Target, a DUF4097 domain-containing protein from Cytophagales: MRSLIGFILITFVTGSLSAQTAVTKSFATTSGQKLLLQFDYPELIKVTTWDKNEVSITGKISINGGENDDAFELAGSTSNGMLTIEGRMKDLKHLPHRYTINHGEEKIVFKTKDDFEKYKREHGGNFNYTSQGVDIDIMLEVKVPRNMETKLEATYGFVEVRDFNGPLAVEATYGGVDVVVQPKTTGELLAETNYGEIYSNLDFKFSGGDLGDFHTQVSAKPGSGPRYRFESKYGNVYLRKPL

Starting minibinder: MFDFRGYAYNIPLDVAKDIVNGIPGYSLEVVDEDDDHATIDLEHRDEDGELLAAMTVYVPKPNVFGVVLYFMRRLQ

Computed backbone of the complex, before any changes:
Amino acid sequence: MRSLIGFILITFVTGSLSAQTAVTKSFATTSGQKLLLQFDYPELIKVTTWDKNEVSITGKISINGGENDDAFELAGSTSNGMLTIEGRMKDLKHLPHRYTINHGEEKIVFKTKDDFEKYKREHGGNFNYTSQGVDIDIMLEVKVPRNMETKLEATYGFVEVRDFNGPLAVEATYGGVDVVVQPKTTGELLAETNYGEIYSNLDFKFSGGDLGDFHTQVSAKPGSGPRYRFESKYGNVYLRKPL
Amino acid sequence: MFDFRGYAYNIPLDVAKDIVNGIPGYSLEVVDEDDDHATIDLEHRDEDGELLAAMTVYVPKPNVFGVVLYFMRRLQ
Repeated sequence: MRSLIGFILITFVTGSLSAQTAVTKSFATTSGQKLLLQFDYPELIKVTTWDKNEVSITGKISINGGENDDAFELAGSTSNGMLTIEGRMKDLKHLPHRYTINHGEEKIVFKTKDDFEKYKREHGGNFNYTSQGVDIDIMLEVKVPRNMETKLEATYGFVEVRDFNGPLAVEATYGGVDVVVQPKTTGELLAETNYGEIYSNLDFKFSGGDLGDFHTQVSAKPGSGPRYRFESKYGNVYLRKPL
Repeated sequence: MFDFRGYAYNIPLDVAKDIVNGIPGYSLEVVDEDDDHATIDLEHRDEDGELLAAMTVYVPKPNVFGVVLYFMRRLQ
């Protein structure tokens, strides 16, 4: 007599480990060219300068545990003396969602809503949080030629600026900016936030401050050299002294 | 592990809700509340109304806007 046992397999994925894809792309530059970087969804973008006549972007991409890594695309184009490099998610709304429960000291990820809802019913609901969405974990490292005038626009992520030599503007939306400021080589520094805070441990004083309506703008001219602008909307700006 | 990053902006819950619900594609619903804490539902939808991300969290009221900033950054 065969017993027909229906398996409802509830797969708990308790994982800090995911598969990931490493990519490297390079974009040749010409003298006097300006750079526009536009990145949506990388949660962390590290930006530095180097001594080569190309922009290098190295990425570590893990989307849905590595299953959908091809969804993140880097593309470059040149027009009117500007190199524009974009990083965007292709067809995000058709990617499968993951369902997460933070339970005690554990993060538990479900691939299906049914398994997620079953777990919630069985465990009674003392969770730190639950969440749903495409599981996106993208980190970029960007190396820019020295003295290239650069603008970086980031959405849904955080920008770290270390050892950047040249004019730079960074605008983060739904994210933040964290920068090490070299006072002697900074001609002008502007920092701005809407619905966030500006934090600084720098030894020099700023002009400006609170403008009302959750808006803060500060400036300084600590030394000589390029202009730097760091802006966040719905996030913070951190201005750090060198180590 | 959930990381608030210590963002307490001293923004009242009703003000935080009004700010978030004024952002295209974002919503905040208070689904339960006591004197010190709220349970909030956060959603991010595209221009067609398709759900991109959601979060439900039990959080101290002073930390609500900090959790919103975390959601906007980490769960997209």

Every structure and outcome here was computed rather than measured, with the effect of each substitution inferred from how a predictive model rated the interface.

## Trial 1: M72→S

With M72→S, in the binder's second helix, the modelled interface deteriorated sharply. The methionine had rested against target Y174, whereas serine found no lasting partner. The binder settled in a different position, its L69 leaving target Y234 and its Q76 leaving target Y41, while its Y26 and L52 picked up target Y156 and K93. A small polar group probably could not replace a long nonpolar chain against an aromatic ring. The starting design remained the incumbent.

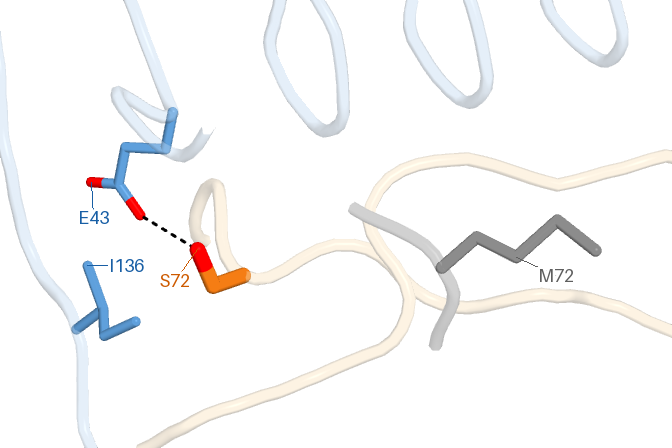
M72→S near target E43 and I136, with the old binder laid onto the new pose, the old side chain in gray, the new one in orange and target residues in blue. Throughout, dashed lines are the polar contacts of just the one model drawn; a bond that most other predictions lack is treated as absent in the text.

## Trial 2: Y26→I

The modelled interface deteriorated with Y26→I, in the binder's first strand. Tyrosine had only grazed target Y156, and isoleucine made no persistent contact, though binder R73 now reached target Y174. The large ring may have mattered more than its light contact suggested, perhaps by supporting the binder's fold. Y26 stayed.

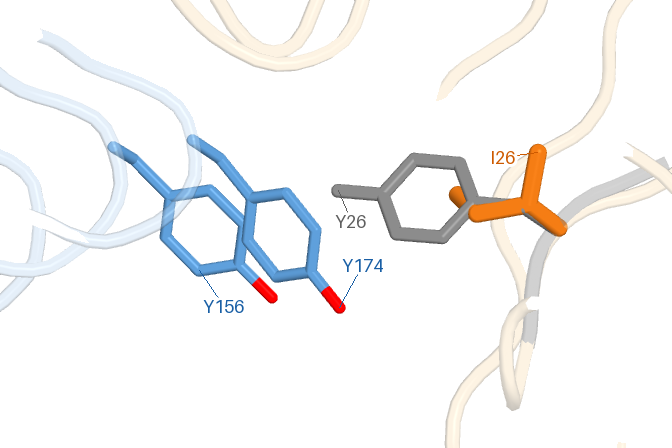
Y26→I, shown with target Y156 and Y174.

## Trial 3: F2→W

F2→W, in the binder's N-terminal loop, left the modelled interface about the same. Phenylalanine had lain against target Y129, and the bulkier tryptophan held no stable contact. Since losing that ring pairing cost so little, it was probably peripheral. The substitution was not kept.

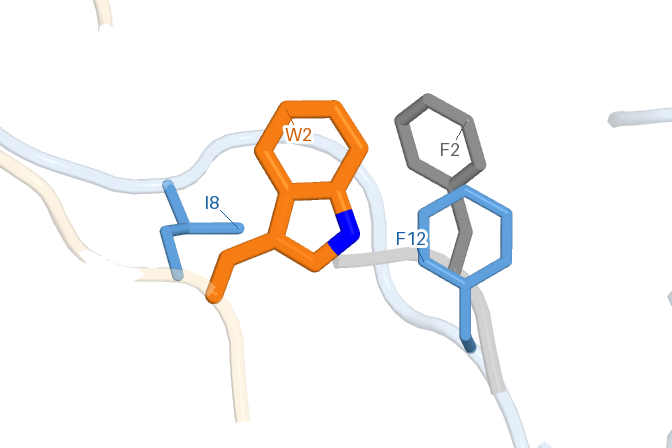
F2→W with target I8 and F12, the old binder overlaid on the new pose.

## Trial 4: L52→M

After L52→M, in the binder's third strand, the modelled interface was essentially unchanged. Leucine had brushed target H97, Q132, G133 and V134. Methionine instead leaned on target K93 and made a backbone hydrogen bond to target H97. These more definite contacts brought no net benefit, and the incumbent kept its leucine.

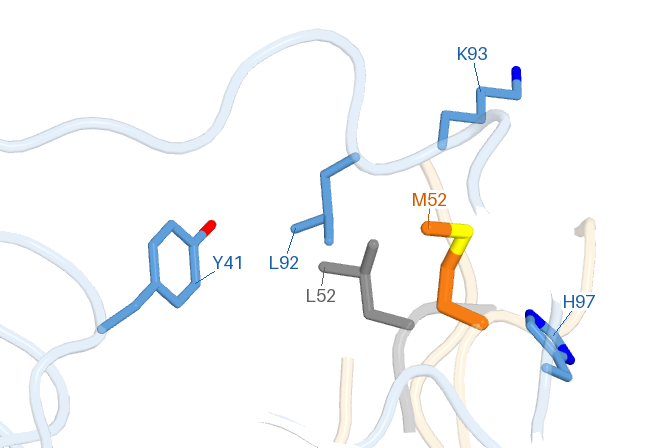
L52→M among target Y41, L92, K93 and H97.

## Trial 5: M72→V

M72→V made the modelled interface deteriorate severely. Valine preserved the contact with target Y174 and added target Y156. Binder L52 also gained target K93, and binder R73 hydrogen-bonded to the backbone of target E43, so the contacts do not explain the loss. Valine is short, β-branched and a poorer helix former than methionine, which suggests that hydrophobicity alone was not enough here. M72 was retained.

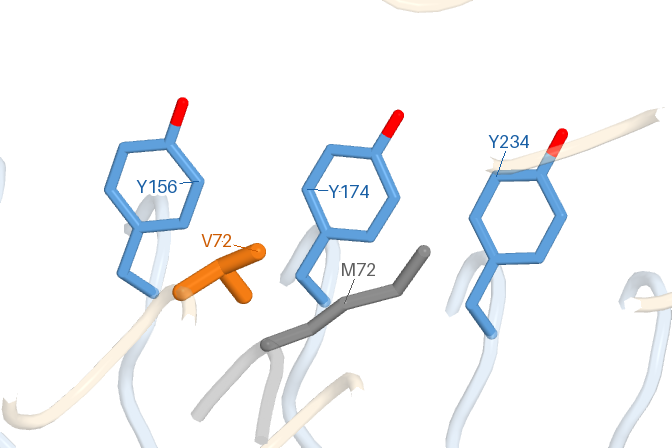
M72→V beside target Y156, Y174 and Y234.

## Trial 6: L75→M

At the binder's penultimate residue, L75→M caused the modelled interface to deteriorate. Leucine had been in marginal contact with target S131, while methionine lay against target Q132 and G133. Why this was worse is unclear from the contacts, though a more flexible chain may have fitted less snugly. It was discarded.

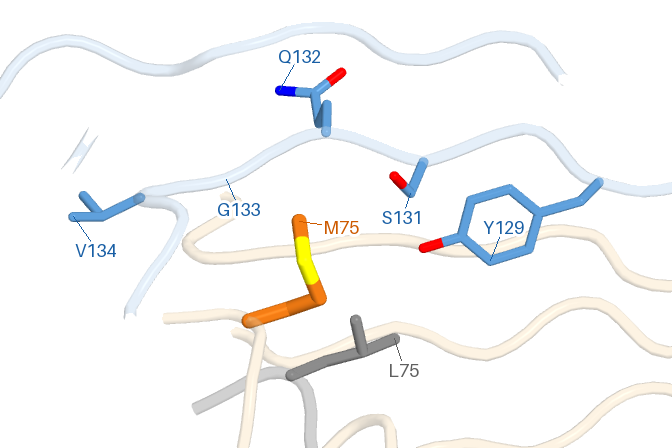
L75→M with target Y129, S131, Q132, G133 and V134.

## Trial 7: F2→I

F2→I made no appreciable difference to the modelled interface. Isoleucine kept phenylalanine's contact with target Y129. Elsewhere, binder Y7 gained target F158 and binder L69 lost target Y234. Together with the tryptophan result, this suggested that position 2 tolerates hydrophobic residues of quite different shapes. The incumbent stood.

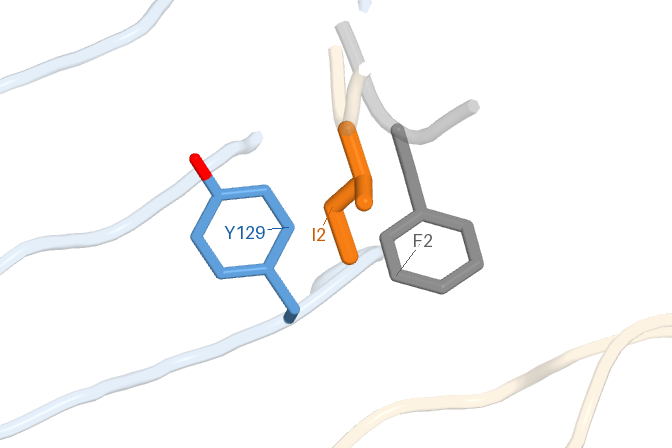
F2→I next to target Y129.

## Trial 8: M72→Q

A large deterioration of the modelled interface followed M72→Q. Glutamine is close to methionine in length, but it held neither target Y174 nor any other partner. The binder moved, gaining the same Y26 and L52 contacts as with serine, while its I23, L69 and Q76 came away from target Y174, Y234 and Y41, respectively. Taken together, serine, valine and glutamine implied that this site needs both reach and nonpolar character. Methionine stayed in place.

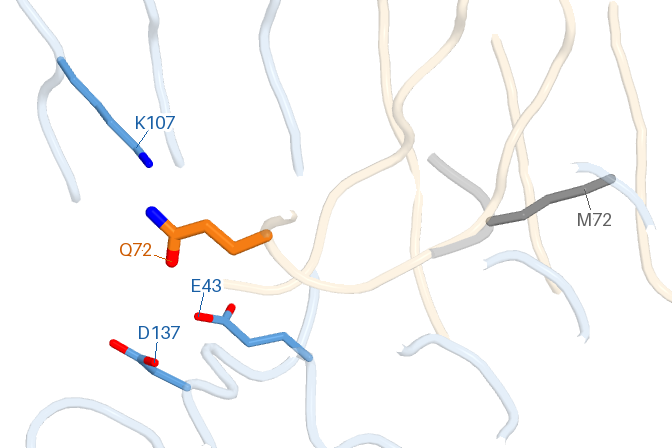
M72→Q with target E43, K107 and D137, the old binder superimposed on the new pose.

## Trial 9: I23→F

The modelled interface deteriorated on making I23→F, in the loop after the binder's first helix. Isoleucine had sat against target Y174, and phenylalanine touched both that residue and target Y234. Reaching a second tyrosine did not pay, possibly because a rigid ring fitted this space less well than a compact aliphatic group. The incumbent kept I23.

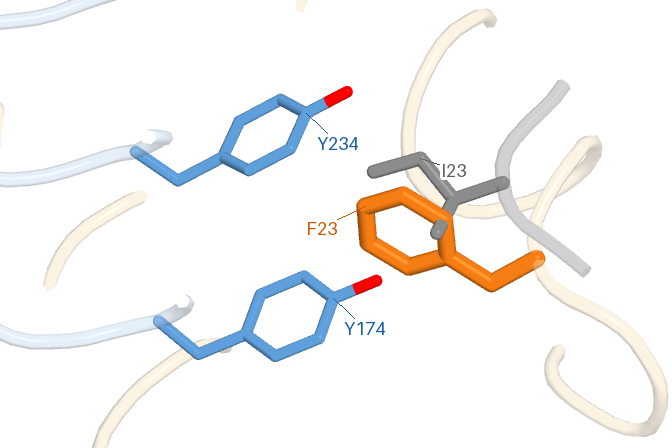
I23→F alongside target Y174 and Y234.

## Trial 10: I23→Y

With I23→Y, the modelled interface deteriorated markedly. Tyrosine maintained the contact with target Y174 and added a hydrogen bond to it. Both aromatics therefore did worse than isoleucine, consistent with a limit on size. The hydroxyl may have added a desolvation cost that its hydrogen bond could not repay. This substitution was also dropped.

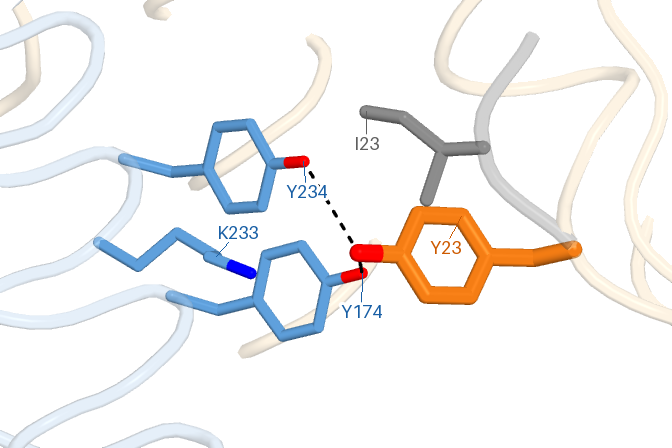
I23→Y with target Y174, K233 and Y234.

## Trial 11: H44→F

H44→F, in the binder's second strand, led the modelled interface to deteriorate. Neither side chain had a consistent contact with the target, so the interface offers no direct explanation. Removing histidine's polar nitrogens may have disturbed the binder's own structure. The starting design was still the incumbent.

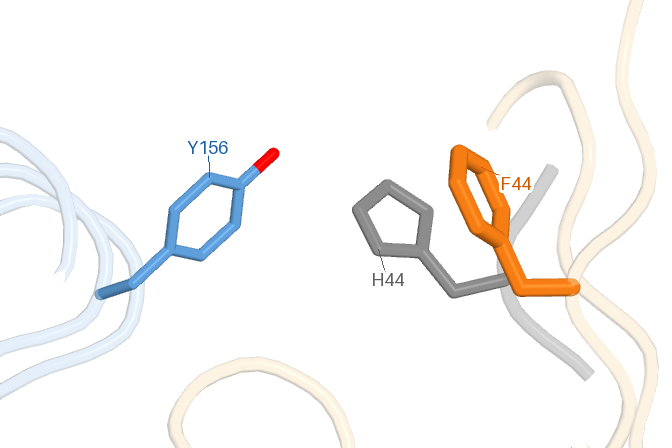
H44→F, shown with target Y156.

## Trial 12: Y58→R

With Y58→R, in the binder's third strand, the modelled interface improved. Tyrosine had only skimmed target N128, but arginine formed a backbone-to-backbone hydrogen bond with it. This extended the strand pairing in which binder A54 and T56 bonded to target Q132 and T130. Binder R73 also gained contact with target E43.

Because the new bond used main-chain atoms, arginine probably helped indirectly, by letting the strands draw together. Y58→R was carried forward as the new incumbent.

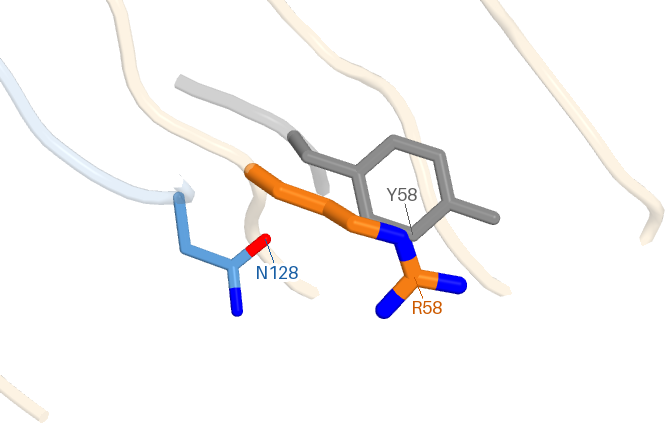
Y58→R beside target N128.

## Trial 13: Y9→R

Adding Y9→R, in a binder loop, left the modelled interface roughly level with the new incumbent's. Tyrosine had contacted target G235 and N236. Arginine lay instead against target Y195, G196, E197 and F214, with a hydrogen bond to the G196 backbone and a salt bridge to E197. Polar interactions must compete with water, and ordering a long side chain has a cost, which may be why the extra contacts yielded nothing overall. Y9 was left as it was.

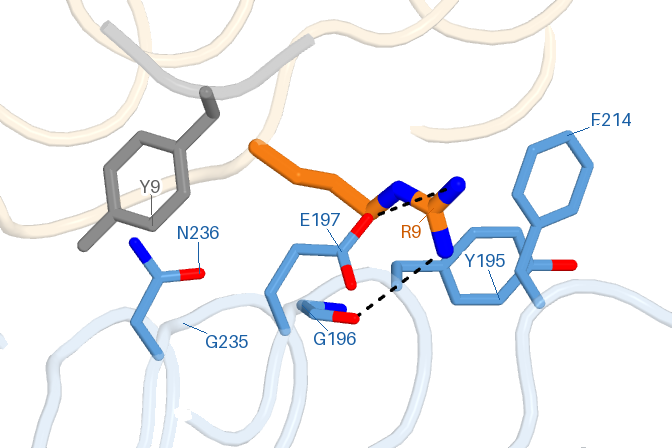
Y9→R with target Y195, G196, E197, F214, G235 and N236.

## Trial 14: Q76→H

The modelled interface improved when Q76→H was made at the binder's C-terminus. Glutamine had nestled against target Y41, L92 and I136, with a backbone-to-backbone hydrogen bond to target V134. Histidine preserved all of these and also reached target Y156. Its flat ring plausibly suited this pocket of aromatic and aliphatic residues better than an amide did.

Elsewhere, binder Y7 gained a hydrogen bond to target D178 and binder I23 gained target Y234, while binder R74 lost a hydrogen bond to the backbone of target I136. The design carrying Y58→R/Q76→H became the incumbent.

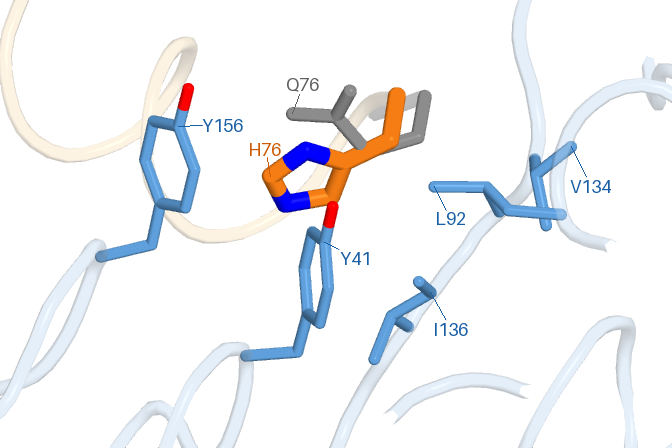
Q76→H among target Y41, L92, V134, I136 and Y156.

## Trial 15: H76→V

H76→V caused the modelled interface to deteriorate. Valine kept the backbone bond to target V134 and nestled against that residue as well as target Y41, L92 and I136, but it fell short of target Y156. Binder I23 lost target Y234 and binder L75 lost target D135, while binder I11 gained target Y195. Of the three residues seen at position 76, only histidine reached target Y156, so spanning the pocket may have mattered more than hydrophobicity. H76 was retained.

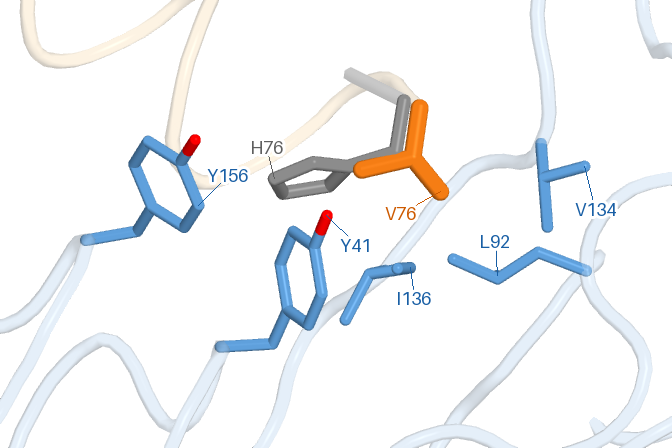
H76→V with target Y41, L92, V134, I136 and Y156.

## The final design

The best design carried Y58→R/Q76→H, and its modelled interface was confidently predicted and greatly improved over the start.

Final sequence: MFDFRGYAYNIPLDVAKDIVNGIPGYSLEVVDEDDDHATIDLEHRDEDGELLAAMTVRVPKPNVFGVVLYFMRRLH

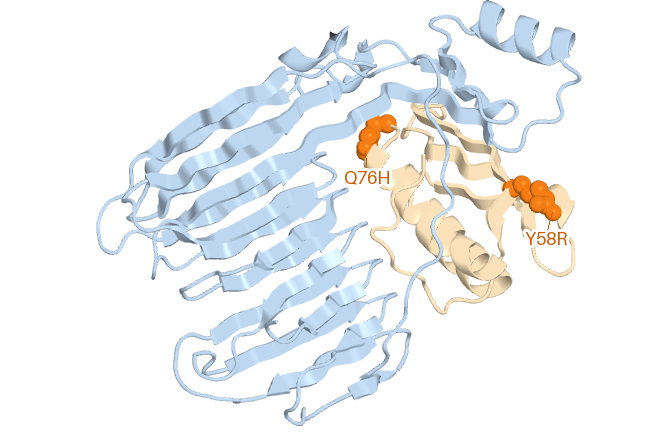
The whole final complex, with the target in pale blue, the binder in pale orange and the side chains that differ from the start as orange spheres.

## What this target wants

The predictions favor a binder that pairs backbone to backbone with the target, through A54, T56 and R58 against target Q132, T130 and N128, and through R74 and H76 against target I136 and V134. Arginine was preferred to tyrosine at binder position 58. At 76, histidine did best, reaching target Y156 from the pocket lined by target Y41, L92 and I136.

They also favor well-fitted nonpolar side chains against target Y156, Y174 and Y234. That means long, unbranched methionine at binder position 72 and compact isoleucine at 23, accompanied by L69 and F65. Around these, binder R5, D46 and R74 made modelled salt bridges to target E160, K93 and the E43/D135/D137 cluster, respectively, though those positions were never varied.

On this evidence, avoid short or polar residues at binder position 72, aromatics at 23 and valine at 76. Binder Y26, H44 and L75 were each preferred to the one alternative tried, while positions 2, 9 and 52 tolerated change without benefit. Extra contacts alone were a poor guide to predicted binding.